User: How does this starting design, an 82-residue minibinder, sit on its target, an anti-sigma factor antagonist?

Target: MAVKTSTLDGGVGLIEVKGSLAGGEETDQLRRAVAGFADRNYDKLIVDLSGVTYMNSTAIGVLVGAHTSYTRKGWKVKLTGLNKNIDSIFVITKLSLVFDVHDSLDEAKVSFT

Starting binder: SNSRREESDEEVIELLEEVIELFLRIYNRIREAAKENGDEEAEKRQRILVRTFIRIIKAVARGEGSKELLRYLKKILEAFAQ

Predicted complex (target, then binder):
Amino acid sequence: MAVKTSTLDGGVGLIEVKGSLAGGEETDQLRRAVAGFADRNYDKLIVDLSGVTYMNSTAIGVLVGAHTSYTRKGWKVKLTGLNKNIDSIFVITKLSLVFDVHDSLDEAKVSFT
Amino acid sequence: SNSRREESDEEVIELLEEVIELFLRIYNRIREAAKENGDEEAEKRQRILVRTFIRIIKAVARGEGSKELLRYLKKILEAFAQ
Repeated sequence: MAVKTSTLDGGVGLIEVKGSLAGGEETDQLRRAVAGFADRNYDKLIVDLSGVTYMNSTAIGVLVGAHTSYTRKGWKVKLTGLNKNIDSIFVITKLSLVFDVHDSLDEAKVSFT
Repeated sequence: SNSRREESDEEVIELLEEVIELFLRIYNRIREAAKENGDEEAEKRQRILVRTFIRIIKAVARGEGSKELLRYLKKILEAFAQ
């Protein structure tokens, strides 16, 4: 159970990720969760990475792809919960310059208002 | 109206996976070489690699020419691998 989806007030999709994003199944679940909210026209998405213990290039590719897809539609994807386990990969790749990153879920939610 | 975007998104994600994996592998190799040898040429190559990667990934994130830019970046990264 690596990926859990829910909705928040204001039409915001929430994707919570736990554990390792290193396998095909876990990254497929993330990709499908993003596509599911897009298919339902949720133009605001938060991906909470606070439970992630490891992330590989496939998972990062899914996140960049989600950002690209949402941006083309004029929609927004926000990340939250970057932690010590995954912070270095975002530093090395400079992807913190691409993503709209927030320290907490509450901060990300407020940023949409 | 979403069908073409979904097909393009899947291909873009696959290309992103390949490009990011190549970048990280090459980055680590160049970093190790620069560290062990004090090689200023290796440090210069690393800076060029990072700058090129970031420039293209930012353009992809903006949603313009994503597949073409990623294929181009992949070719650049493969050249760095040699």

Advisor: It has no reliable placement, so its residues have no defined contacts. All structures here are computed, and every binding effect is a prediction drawn from them, not a measurement.

User: Call the best design so far the parent. I'm thinking about a candidate with binder Tyr27 to Trp in helix 1 and Ile54 to Gln in helix 2. Worth it?

Advisor: Probably not; binding is predicted to fall. The placement stays uncertain, so no contacts explain why.

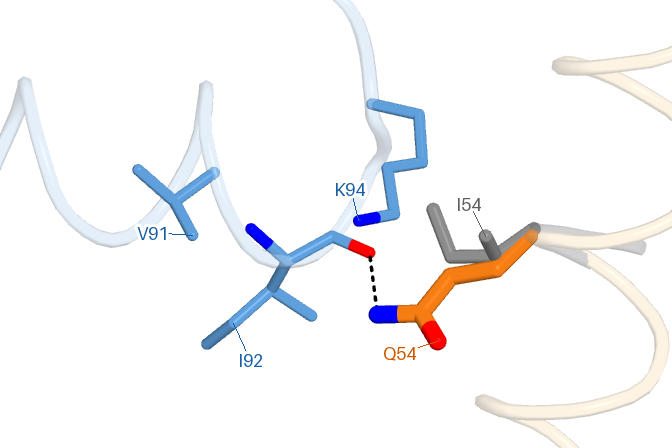
Ile54 to Gln, with the parent overlaid on the new pose, shows the old side chain in gray, the new in orange, and target Val91, Ile92 and Lys94 in blue. Throughout, dashed lines are the polar contacts of just the one model drawn; some don't hold up in repeat predictions, and the text doesn't count them.

User: True or false: Ile13 to Lys in helix 1 with Ile48 to Glu in helix 2 would favor binding.

Advisor: False; predicted binding is about the same. Trading two hydrophobic side chains for charges leaves the pose unresolved.

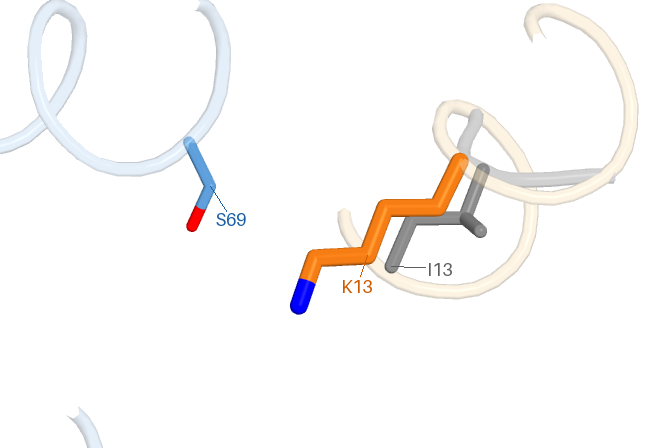
Ile13 to Lys near target Ser69, with the parent overlaid on the new pose.

User: How would binding shift with Glu10 to Trp and Leu16 to Ala, both in helix 1?

Advisor: It would probably not shift. Trp10 rests on target Arg31, and Ala16 on target Gly61 and Val64, but these contacts bring no evident gain. The parent stays.

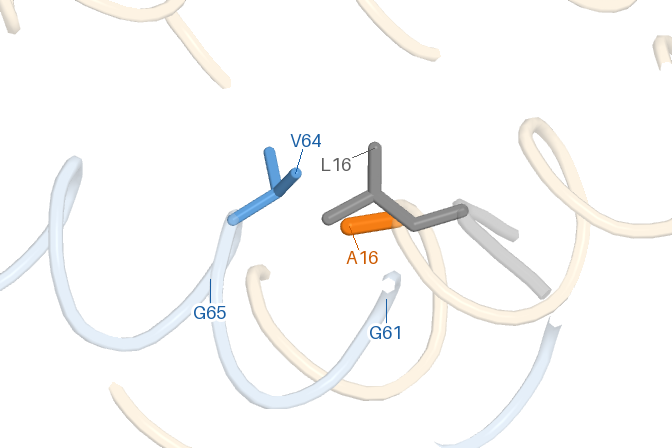
Leu16 to Ala beside target Gly61, Val64 and Gly65.

User: Do Val60 to Phe and Ala61 to Phe, in helix 2, do anything to binding at all?

Advisor: Yes, they are predicted to weaken it. Two adjacent rings may be too bulky, though without a dependable pose that is a guess.

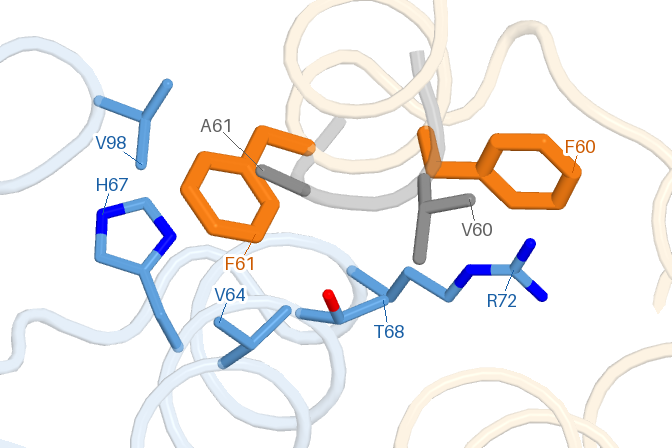
Val60 to Phe and Ala61 to Phe near target Val64, His67, Thr68, Arg72 and Val98.

User: What's the outcome of Ile20 to Gln with Glu21 to Lys, in helix 1?

Advisor: A predicted reduction. One swap adds polarity and the other reverses a charge, but there is no settled pose to show which matters.

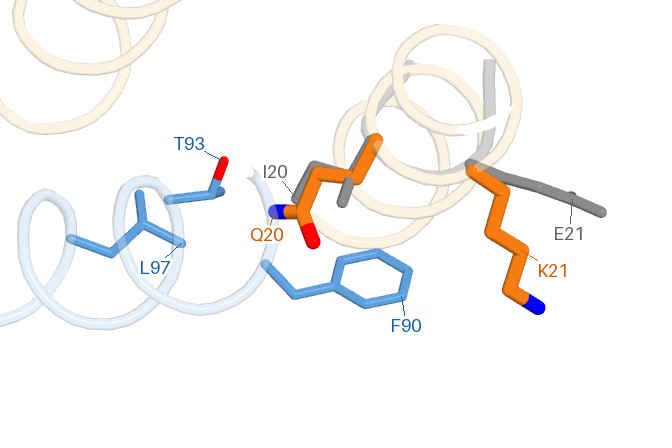
Ile20 to Gln and Glu21 to Lys near target Phe90, Thr93 and Leu97, with the parent overlaid on the new pose.

User: I'm considering Leu24 to Phe in helix 1 with Ile54 to Val. Worth it?

Advisor: Probably, yes. A large gain is predicted, and this candidate becomes the parent. The binder now has a defined pose, with Phe24 against target Ser57, Ile60, Ile89, Phe90 and Leu95, while Val54 only grazes target Thr93 and Leu95. The ring plausibly anchors the binder in this mostly hydrophobic patch, though neither swap is seen alone.

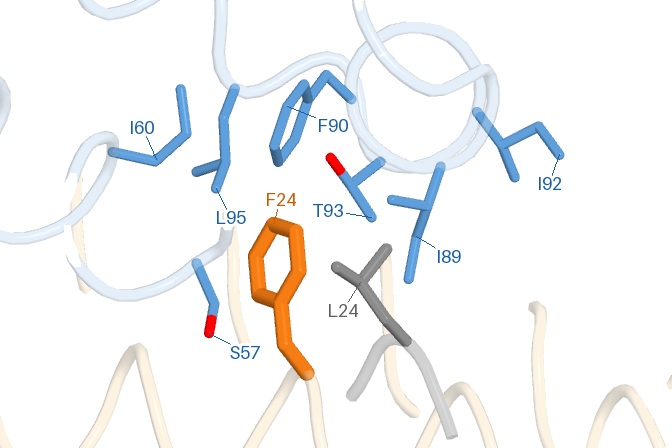
Leu24 to Phe among target Ser57, Ile60, Ile89, Phe90 and Leu95.

User: Binder Glu17, in helix 1, forms a salt bridge with target Arg31 and lies over target Gly61 and Val62. Phe53, in helix 2, touches target Leu95. True or false: Glu17 to Tyr with Phe53 to Tyr would favor binding.

Advisor: False; predicted binding drops sharply. The pose becomes uncertain again. Tyrosine cannot replace the charge pair, and a hydroxyl may sit poorly beside the target's leucine.

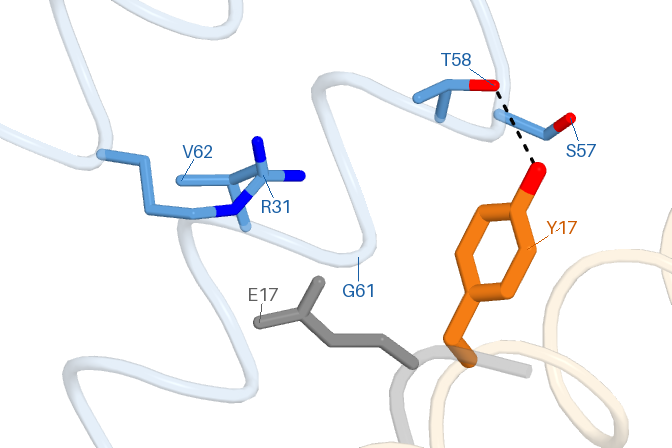
Glu17 to Tyr near target Arg31, Gly61 and Val62.

User: Binder Val12, in helix 1, leans on target Arg72, and Lys58, in helix 2, brushes target Leu97 and Val98. How would binding shift with Val12 to Glu and Lys58 to Ile?

Advisor: It would likely weaken. Glu12 forms a salt bridge with target Arg72 and Ile58 meets target Val98, but binder Phe53 leaves target Leu95. That lost hydrophobic contact may outweigh the additions.

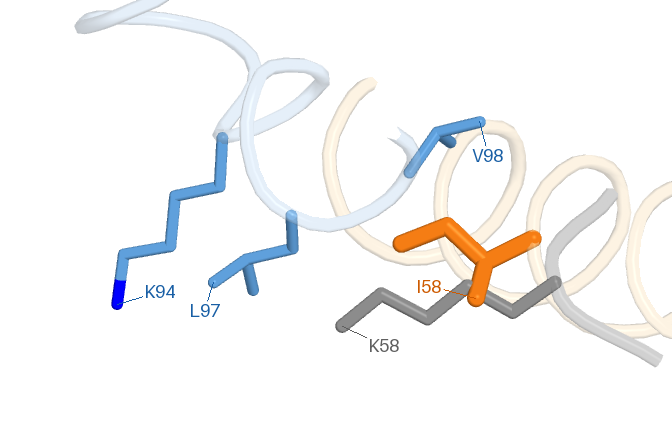
Lys58 to Ile beside target Lys94, Leu97 and Val98.

User: Binder Leu16 touches target Val64 and Thr68, and Tyr27 touches target Ile89. Do Leu16 to Ile and Tyr27 to Asn do anything?

Advisor: Yes, they strengthen predicted binding, and both carry forward. Ile16 keeps the same partners, while Asn27 only skims target Ile92 and Thr93. Binder Ile20 now reaches target Ile60, and Val50 reaches target Lys94, so the pair may let the helices settle more snugly.

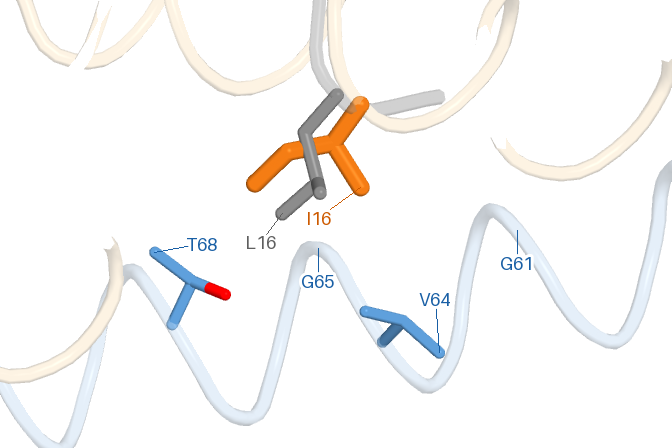
Leu16 to Ile beside target Gly61, Val64, Gly65 and Thr68.

User: Binder Phe23, in helix 1, rests on target Thr93, and Val50, in helix 2, on target Lys94. What's the outcome of Phe23 to Leu with Val50 to Asp?

Advisor: A large predicted reduction. Leu23 has no lasting contact, and Asp50 hardly reaches target Ile92. Binder Ile16 loses target Val64, and binder Glu21 and Lys58 lose hydrogen bonds. A smaller side chain and a charge in place of nonpolar packing may loosen the wider interface.

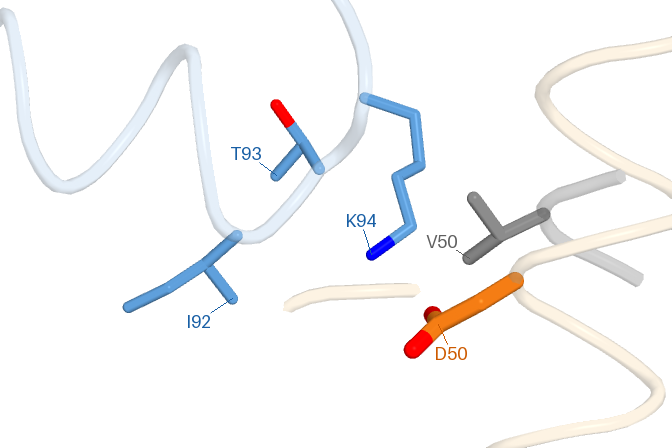
Val50 to Asp near target Ile92, Thr93 and Lys94.

User: Binder Glu17 still pairs with target Arg31, and Ile57, in helix 2, meets target Val98. Are Glu17 to Asp and Ile57 to Val worth it?

Advisor: Probably not; binding is predicted to fall steeply, with no trustworthy pose left. Each swap keeps the chemistry but removes a carbon, suggesting that reach matters at one or both sites.

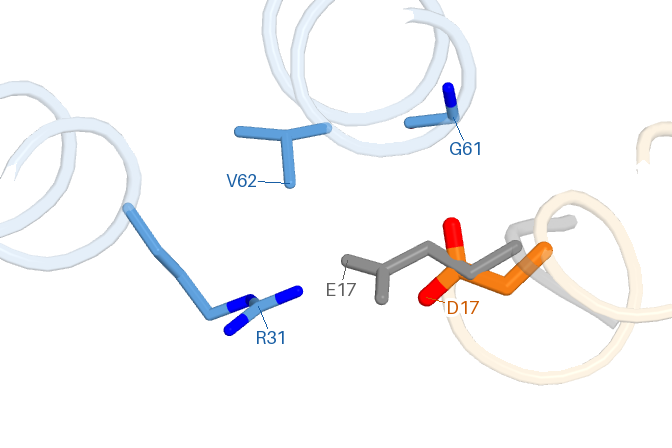
Glu17 to Asp near target Arg31, Gly61 and Val62.

User: Binder Ile13 touches target Gly65 and Thr68, and Ile20 touches target Ile60, Gly61 and Val64. True or false: Ile13 to Trp with Ile20 to Val would favor binding.

Advisor: True, by a wide predicted margin, making this the parent. Trp13 spreads across target Arg31, Val34, Val62, Gly65, Ala66 and Ser69. Val20 keeps isoleucine's partners, and binder Val54 gains target Val98. The target's small glycine and alanine probably leave room for the broad indole ring, although Val20 may also contribute.

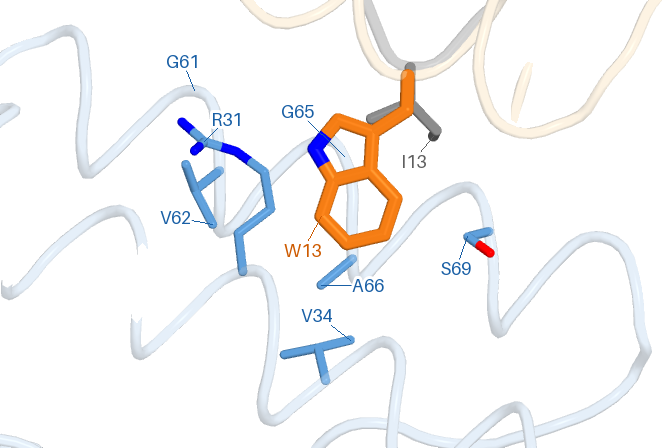
Ile13 to Trp among target Arg31, Val34, Val62, Gly65, Ala66 and Ser69.

User: Binder Ile16 sits on target Val64 and Thr68. Glu21 lies against target Ser57 and Thr58, hydrogen bonding to the latter. How would binding shift with Ile16 to Ser and Glu21 to Tyr?

Advisor: It would likely weaken greatly. Ser16 keeps target Val64 and hydrogen bonds to target Thr68, and binder Val12 gains target Arg72. But Tyr21 merely brushes target Ser57, and binder Lys58 stops packing against target Leu97. The new bond probably cannot repay the lost nonpolar bulk and Glu21's bond.

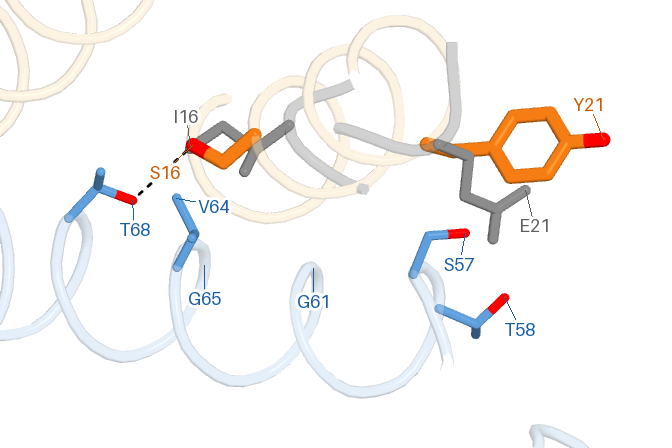
Ile16 to Ser and Glu21 to Tyr near target Ser57, Thr58, Val64 and Thr68.

User: Binder Asn27 grazes target Thr93, and Val50 rests on target Thr93 and Lys94. Do Asn27 to His and Val50 to Gln do anything?

Advisor: Not really; the prediction is neutral, so the parent stays. His27 meets target Ile92 and Thr93, while Gln50 keeps valine's partners and hydrogen bonds to the backbone of target Ile92. Binder Glu21 adds hydrogen bonds, but Lys58 loses packing against target Leu97. The new bonds may only replace those made with water.

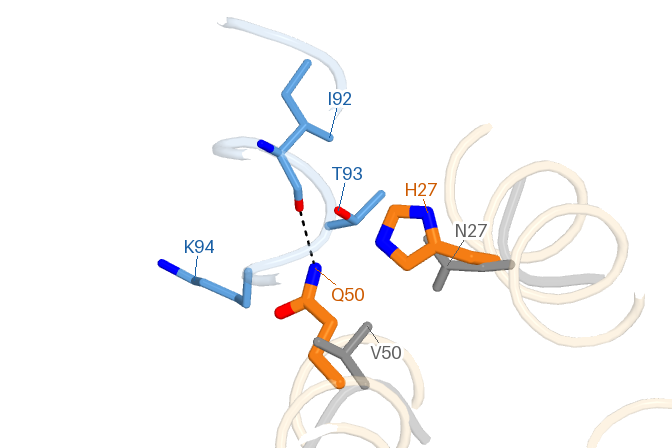
Asn27 to His and Val50 to Gln beside target Ile92, Thr93 and Lys94.

User: With binder Glu17 on target Arg31, Gly61 and Val62, and Glu21 bonded to target Thr58, what's the outcome of Glu17 to Asp and Glu21 to Phe?

Advisor: A large reduction in modelled binding. Asp17 keeps the salt bridge but loses the packing, and Phe21 only skims target Ser57. Binder Val20 and Val60 gain contacts, but Phe53 leaves target Leu95 and Val60 loses its backbone bond to target Arg72. The charge pair seems insufficient without the surrounding fit.

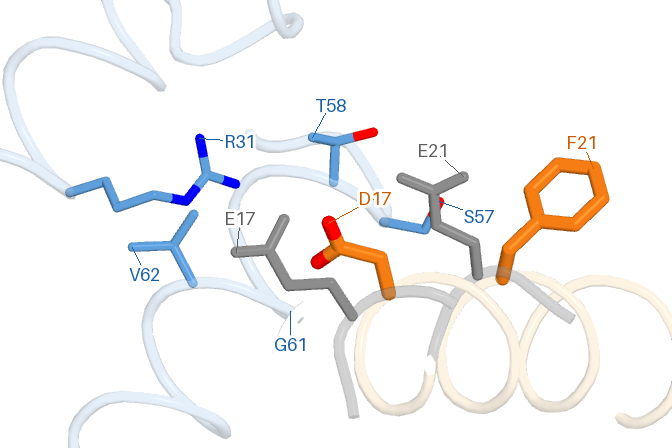
Glu17 to Asp and Glu21 to Phe near target Arg31, Ser57, Thr58, Gly61 and Val62.

User: Binder Val54 touches target Lys94 and Val98, and Glu21 still bonds to target Thr58. Is Glu21 to Val with Val54 to Asp worth it?

Advisor: Probably not; a steep fall is predicted. Val21 retains only target Ser57, Asp54 only target Lys94, and binder Lys58 loses its bond to target Leu97. Valine's side chain cannot hydrogen bond, and aspartate is a poor partner for target Val98, so both swaps may hurt.

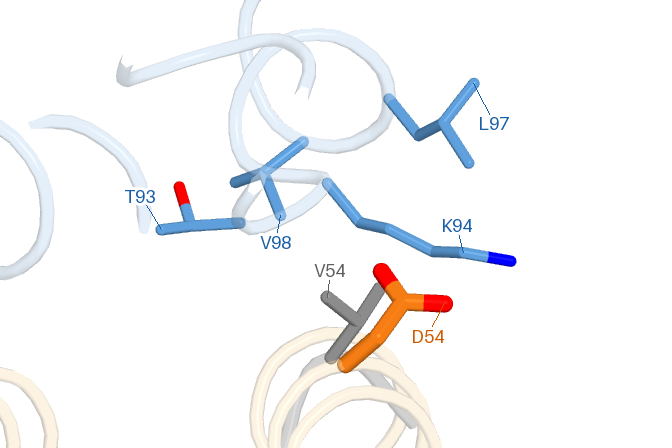
Val54 to Asp near target Thr93, Lys94, Leu97 and Val98.

User: Binder Val50 meets target Thr93 and Lys94, while Lys58 lies against target Leu97 and hydrogen bonds to its backbone. True or false: Val50 to Leu with Lys58 to Phe would favor binding.

Advisor: False; it is expected to disfavor binding. Leu50 keeps the same partners, and Phe58 touches target Leu97 and Val98 without the bond. Binder Val60 gains target Thr68, but Val54 loses target Val98. The extra bulk may displace that valine while sacrificing lysine's polar link.

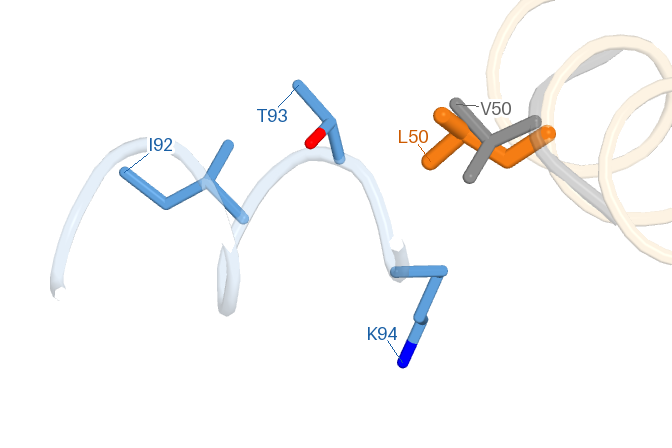
Val50 to Leu beside target Ile92, Thr93 and Lys94.

User: Binder Glu21 contacts target Ser57 and Thr58, and Ser66, in a loop, just reaches target Arg72. How would binding shift with Glu21 to Asp and Ser66 to Pro?

Advisor: It would probably not shift, and the parent stays. Asp21 hydrogen bonds to target Ser57, perhaps replacing the bond to target Thr58. Pro66 rests on target Arg72 and binder Arg31 meets target Ile92, while binder Val60 loses its backbone bond to target Arg72. These changes may cancel out.

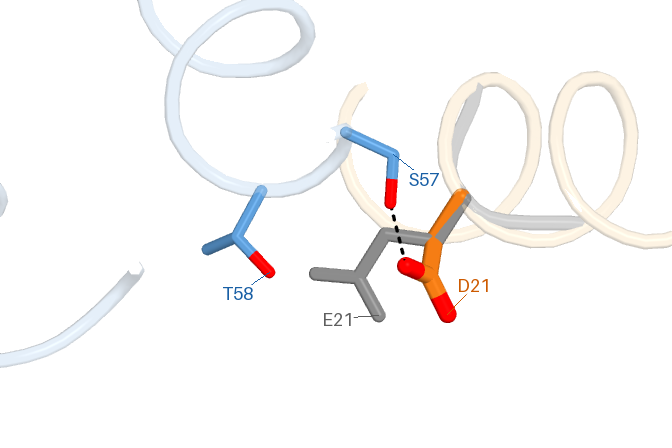
Glu21 to Asp beside target Ser57 and Thr58.

User: Which design is best overall?

Advisor: The one carrying Leu24 to Phe, Ile54 to Val, Leu16 to Ile, Tyr27 to Asn, Ile13 to Trp and Ile20 to Val. It has a confidently modelled interface and is predicted to bind far better than the start.

Final binder: SNSRREESDEEVWELIEEVVELFFRINNRIREAAKENGDEEAEKRQRILVRTFVRIIKAVARGEGSKELLRYLKKILEAFAQ

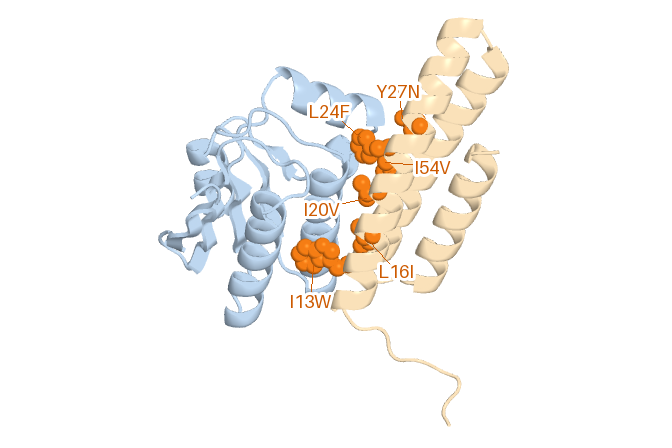
The whole complex, with the target pale blue, the binder pale orange and side chains that differ from the start as orange spheres.

User: So what does this target want from a binder?

Advisor: The predictions favor two aromatic anchors on helix 1: Trp13 over target Gly65 and Ala66, and Phe24 against target Ile60, Ile89 and Leu95. Between them, aliphatic Ile16 and Val20 cover target Val64, and Phe23 meets target Thr93. On helix 2, nonpolar Phe53, Val54 and Ile57 cover target Leu95 and Val98.

Around that core, they favor Glu17, long enough to pack while pairing with target Arg31, and Glu or Asp at binder position 21, bonding to target Thr58 or Ser57. Binder Lys58 holds the backbone of target Leu97, while binder Asp9 and the backbone of Val60 and Ala61 engage target Arg72.

Because the swaps come in pairs, individual blame is uncertain. Still, the predictions disfavor candidates that replace binder Glu17, remove the acid at 21, put aspartate at 50 or 54, or make 58 hydrophobic, even when new contacts appear elsewhere.